# Antibody Fv designs against a Saccharothrix Fur family regulator

The binder covered a surface of a Fur family transcriptional regulator from Saccharothrix that comprised an arginine-bearing helix near the N-terminus, a histidine-rich helix, the loop after it and the start of the next helix. All structures and outcomes described here were computed, and none was tested experimentally.

Target sequence: MLQHTFGGVNGPRSRAQRDVVLRVLADLPGPSTAHAIHHHALDTGVRIGLTTIYRHLASLVRAGTVAAMVDHAGLHLYYLRSGDEHSNTLMCTECGCGVPVNAAVVTHWAMRTAVDHGFSDLSLSIALTGVCSRCRSTEGR

Starting Fv: VH: EVQLVESGGGLVQPGGSLRLSCAASGFTFSDFEMTWVRQAPGKGLEWVSYIVSYSGYAYYADSVKGRFTISRDNSKNTLYLQMNSLRAEDTAVYYCARENESDDVSGTDVWGQGTLVTVSS VL: DIQMTQSPSSLSASVGDRVTITCQASQDIYGMLNWYQQKPGKAPKLLIYDASNLYTGVPSRFSGSGSGTDFTFTISSLQPEDIATYYCQQDGRITVTFGQGTKVEIK

Residues are numbered sequentially along each chain, not by an antibody scheme. H: and L: mark the binder's heavy and light chains, and unprefixed residues belong to the target. The starting Fv served as the initial running best.

## The heavy-chain face and CDR-L1

H:E33R/L:Y30N was expected to weaken the complex greatly. In CDR-H1, H:Glu33 had hydrogen-bonded to the Leu50 backbone. In CDR-L1, L:Tyr30 had rested against Pro12 and Ala16 and made a backbone hydrogen bond with Arg13. The variant could not be placed reliably. Arginine may have been unwelcome near Arg47, but the two mutations were not separated.

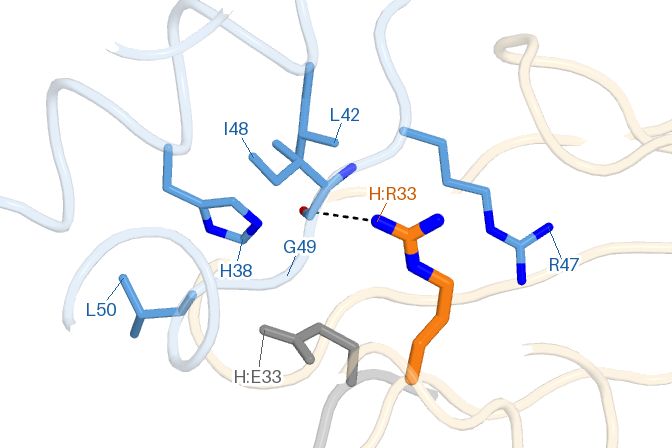
H:E33R near target His38, Leu42, Arg47 and Leu50, with the old side chain in gray, the new one in orange and target residues in blue. Here and below, any dashes link polar atoms that lie close in one sampled model; the text follows the consensus of the predictions, so the two can differ.

With H:Y54T/Y59F, the binder likely ranked far below the running best. In CDR-H2, H:Tyr54 had lain against His35, His38 and Leu50 and hydrogen-bonded to His38, while H:Tyr59 had covered Leu42 and Asp43 and hydrogen-bonded to the latter. No dependable binding mode emerged. Threonine removed one ring and phenylalanine the other's hydroxyl, and either loss could have mattered.

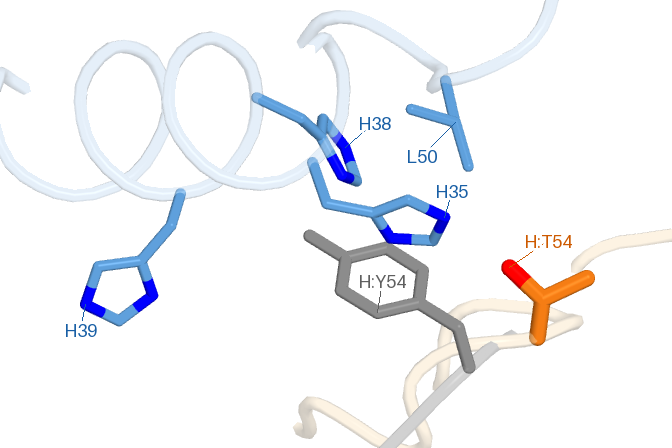
H:Y54T beside target His35, His38, His39 and Leu50.

For H:Y59L/E101D, predicted affinity fell sharply. Leucine could not reproduce the hydrogen bond to Asp43. In CDR-H3, H:Glu101 had touched Gly49 and hydrogen-bonded to Thr52, which the shorter aspartate might not reach. The modelled position of the Fv was too uncertain to test either explanation.

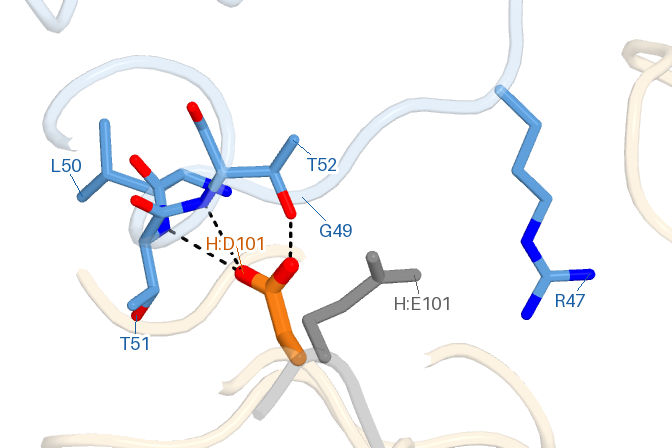
H:E101D near target Arg47, Gly49 and Thr52.

The H:Y57N variant seemed, in the model, to bind much less strongly than the running best. H:Tyr57 of CDR-H2 had leaned on His39 and hydrogen-bonded to Asp43, and no new contacts could be assigned with confidence. Asparagine can also donate hydrogen bonds, but it was probably too short to span this site.

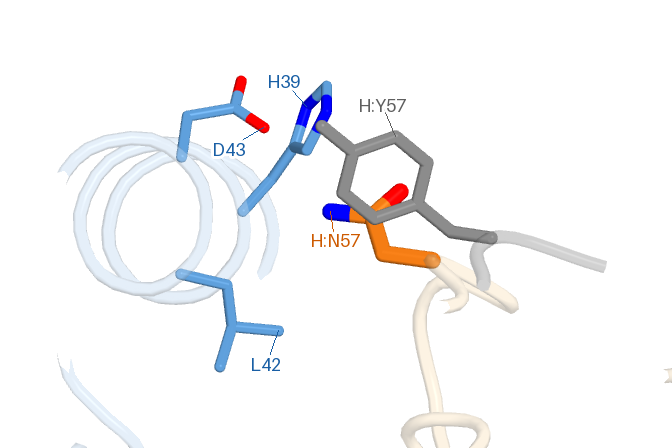
H:Y57N, laid onto the earlier design's pose, with target His39, Leu42 and Asp43.

Set against the running best, H:Y54F/Y59S was predicted to bind far more weakly. Phenylalanine kept the ring at H:54 but lacked the hydroxyl to bond with His38. Serine kept a hydroxyl at H:59, though on a side chain probably too small to reach Asp43 or cover Leu42. The complex was left poorly defined.

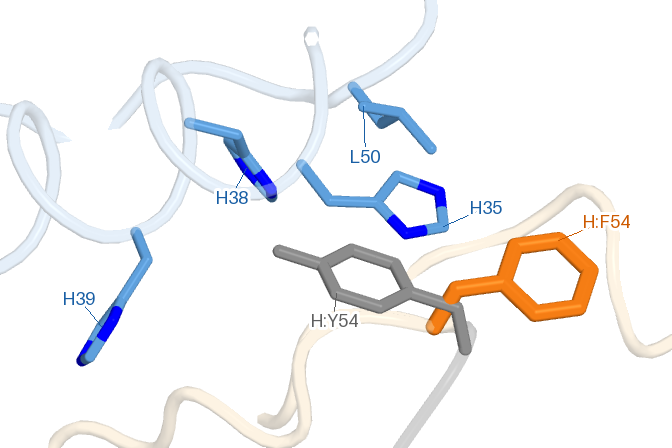
H:Y54F, laid onto the earlier design's pose, with target His35, His38, His39 and Leu50.

Under H:E101Q, computed binding worsened severely. The contacts with Gly49 and Thr52 gave way to an unresolved binding mode. Glutamine preserves the length of glutamate but not its charge, which suggested that the carboxylate mattered, as a stronger hydrogen-bond acceptor or as a complement to this arginine-rich surface.

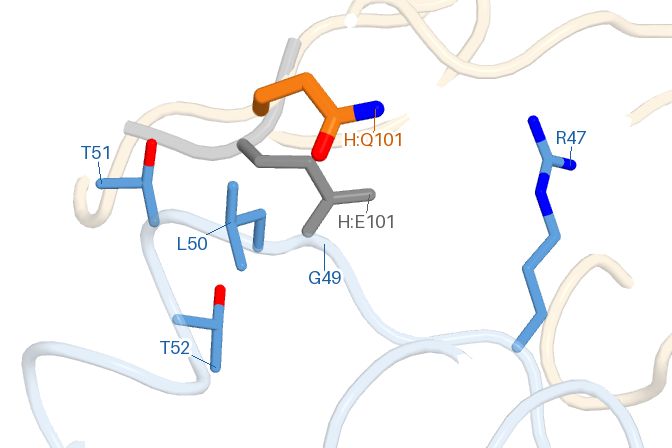
H:E101Q near target Arg47, Gly49 and Thr52.

H:Y50R/Y54F was expected to destabilize the complex substantially. H:Tyr50 of CDR-H2 had sat against Leu42, a nonpolar partner ill suited to a charged group, and H:54 again lost its hydroxyl. The model settled on no credible arrangement, and the contribution of each mutation remained unknown.

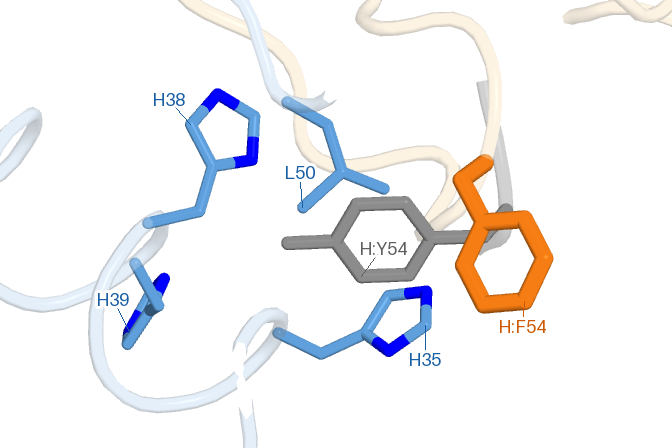
H:Y54F beside target His35, His38, His39 and Leu50.

## CDR-L3 and the loop around Gly45

With H:Y54Q/L:I94F, the design likely ranked far beneath the running best. L:Ile94 of CDR-L3 had nestled against Gly45 and Arg47, with a backbone hydrogen bond to Gly45. Phenylalanine may have crowded this loop, while glutamine offered the histidines no aromatic face. The docking was too doubtful to distinguish these possibilities.

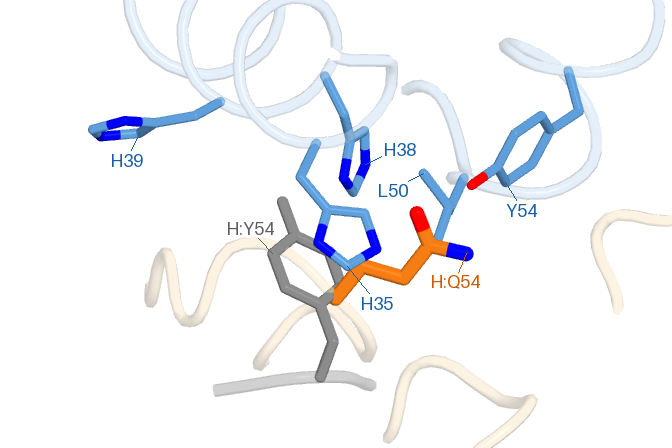
H:Y54Q, laid onto the earlier design's pose, with the target's His35, His38, His39, Leu50 and Tyr54.

For L:I94V, predicted affinity went down. Valine kept the backbone bond and contact with Gly45, but touched Leu42 in place of Arg47. Elsewhere, H:Tyr50 lost Leu42, and H:Glu33 exchanged its bond to the Leu50 backbone for a salt bridge with Arg47. Isoleucine's extra carbon apparently helped fill the space beside the loop.

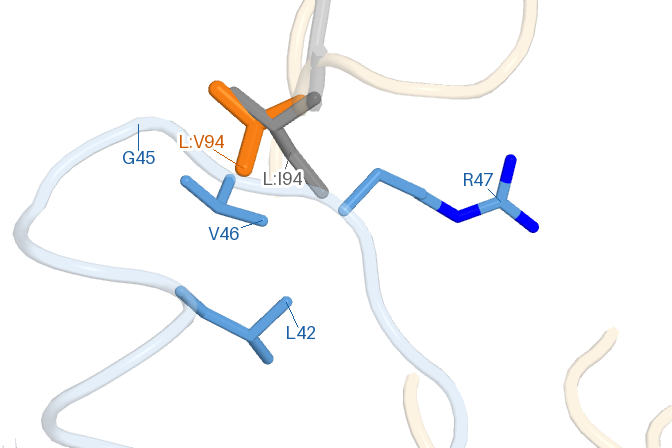
L:I94V against target Leu42, Gly45, Val46 and Arg47.

The H:V52Y/L:I94Y variant appeared in the prediction to bind far less strongly than the running best. H:Val52 of CDR-H2 had contacted His38, and L:Ile94 the Gly45 loop. Both compact, branched residues became large rings, so crowding was plausible at either site, although no trustworthy complex was obtained to show it.

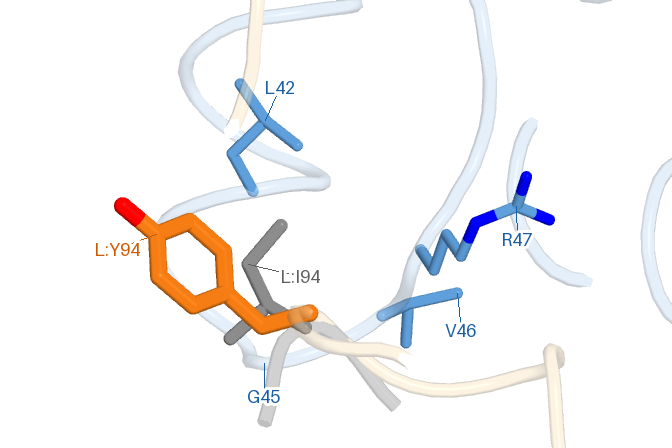
L:I94Y against target Leu42, Gly45, Val46 and Arg47.

## Around Arg13 and Arg47

Compared with the running best, H:Y59D/E99Y was computed to be a much weaker binder. H:Glu99 of CDR-H3 had formed a salt bridge with Arg47, which tyrosine could not replace, and aspartate at H:59 brought a like charge toward Asp43. Both changes looked electrostatically unfavorable, and the variant's placement was uncertain.

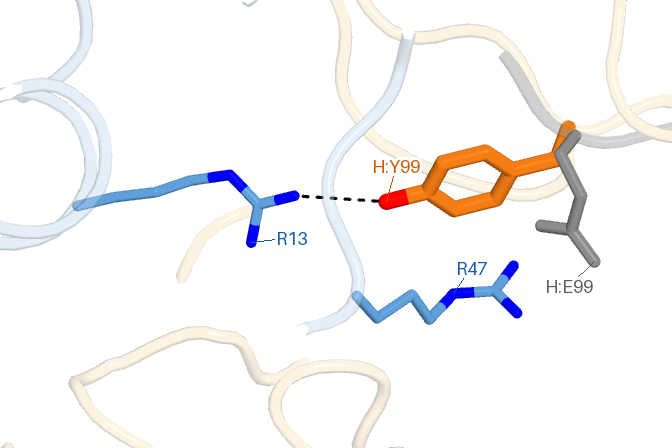
H:E99Y near target Arg13 and Arg47.

Under L:Y30H/D91S, predicted binding improved, and this design became the running best. L:His30 retained the backbone bond with Arg13 and the contact with Ala16, but lost Pro12. L:Asp91 of CDR-L3 had formed a salt bridge with Arg13, whereas serine only grazed Arg47. Meanwhile, H:Ser106 met Arg13, H:Glu101 shifted its packing from Gly49 to Ile48, and L:Arg93 hydrogen-bonded to the Gly45 backbone. The gain may have come from this wider resettling, and neither mutation could be credited alone.

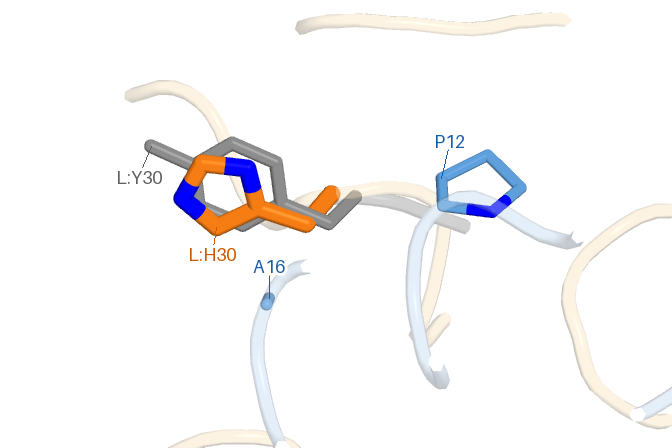
L:Y30H beside target Pro12 and Ala16.

Added to this new running best, H:V52H/L:G92D was expected to weaken the complex drastically. Histidine put a larger, polar ring where valine had met His38. L:Gly92 had made a backbone hydrogen bond with Arg47, and adding a side chain may have disturbed that close approach despite the complementary charge. The resulting model was too uncertain to yield contacts.

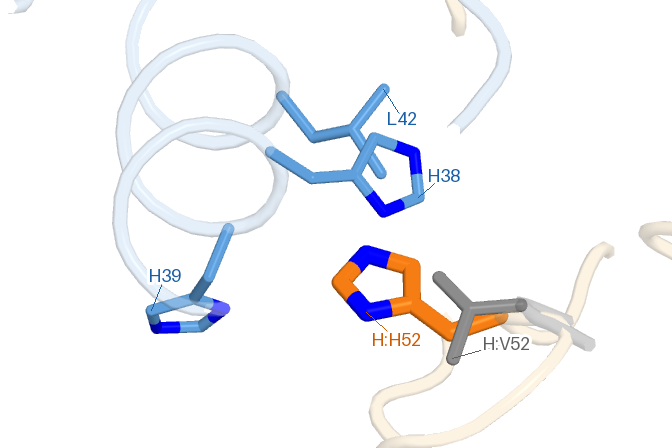
H:V52H near target His38, His39 and Leu42.

## The Asp43 edge and the adjoining loop

With H:Y57K, the binder likely ranked above the running best, and the mutation was carried forward. Tyrosine had by then contacted both His39 and Leu42 while hydrogen-bonding to Asp43. Lysine gave up Leu42, kept His39 and formed a salt bridge with Asp43, presumably supplying the reach that asparagine lacked together with a matching charge. New hydrogen bonds joined H:Ser55 to His39, the L:Ser91 backbone to Arg47, and L:Arg93 to the Thr44 backbone. In exchange, H:Glu33 lost its bond to Leu50, H:Val52 its contact with His38, and L:Ile94 a backbone bond to Arg47.

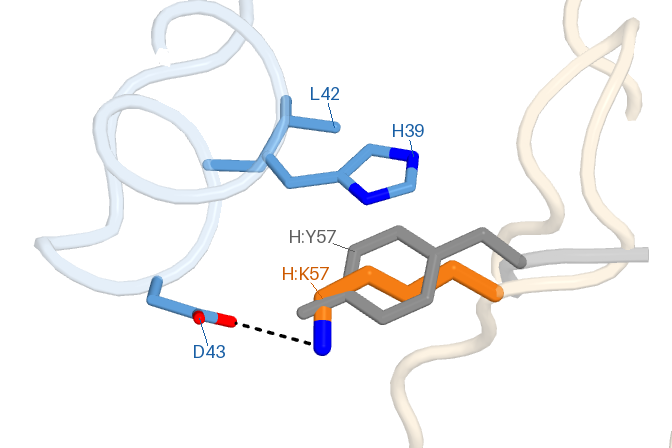
H:Y57K with target His39, Leu42 and Asp43.

For H:E99D, predicted affinity dropped steeply, although aspartate preserved the salt bridge with Arg47. H:Tyr54 gained a bond to the His35 backbone, but H:Glu101 lost one to the Gly49 backbone, and L:Arg93 lost its contacts with Thr44 and Gly45. The shorter side chain may have held the bridge at the expense of its neighbors, though these changes only partly explained so large a fall.

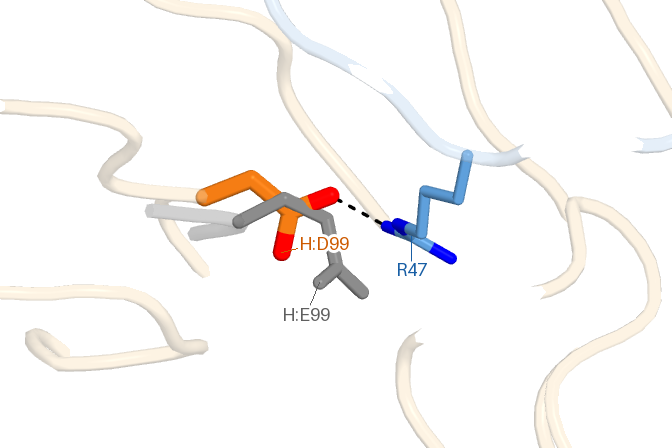
H:E99D beside target Arg47.

## What the target favored

The best design overall carried H:Y57K and L:Y30H/D91S. It was predicted to bind far better than the starting Fv, with moderate confidence in the modelled interface.

Final Fv: VH: EVQLVESGGGLVQPGGSLRLSCAASGFTFSDFEMTWVRQAPGKGLEWVSYIVSYSGKAYYADSVKGRFTISRDNSKNTLYLQMNSLRAEDTAVYYCARENESDDVSGTDVWGQGTLVTVSS VL: DIQMTQSPSSLSASVGDRVTITCQASQDIHGMLNWYQQKPGKAPKLLIYDASNLYTGVPSRFSGSGSGTDFTFTISSLQPEDIATYYCQQSGRITVTFGQGTKVEIK

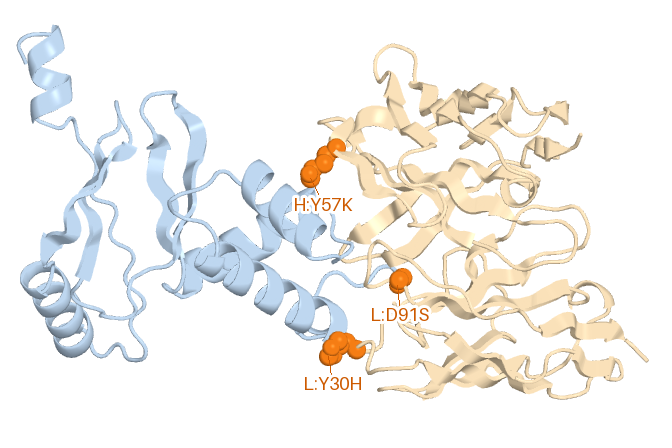
The final complex, with the target in pale blue, the binder in pale orange and the side chains that differ from the start as orange spheres.

The predictions favored acidic side chains facing the target's arginines: H:Glu99 at Arg47, H:Glu101 and L:Asp50 at Arg13, and H:Asp103 at Arg55. Single mutations indicated that H:99 needed glutamate's length and H:101 its charge. Not every salt bridge was required, since that of L:Asp91 was given up in a design with better predicted binding.

Along the histidine-rich helix, the models favored a long, positive side chain at H:57 to reach Asp43. Tyrosines at H:50, H:54 and H:59 covered Leu42 and the histidines, and the latter two also supplied hydrogen bonds, although all were changed only alongside other mutations. The Gly45 loop was held by backbone hydrogen bonds from CDR-L3, with isoleucine preferred to valine at L:94.

The predictions argued against shortening H:99, neutralizing H:101 or placing a short, neutral residue at H:57. On the weaker evidence of paired mutations, they also discouraged stripping rings or hydroxyls from H:54 and H:59, introducing arginine at H:33 or H:50, and adding bulk at H:52, L:92 or L:94.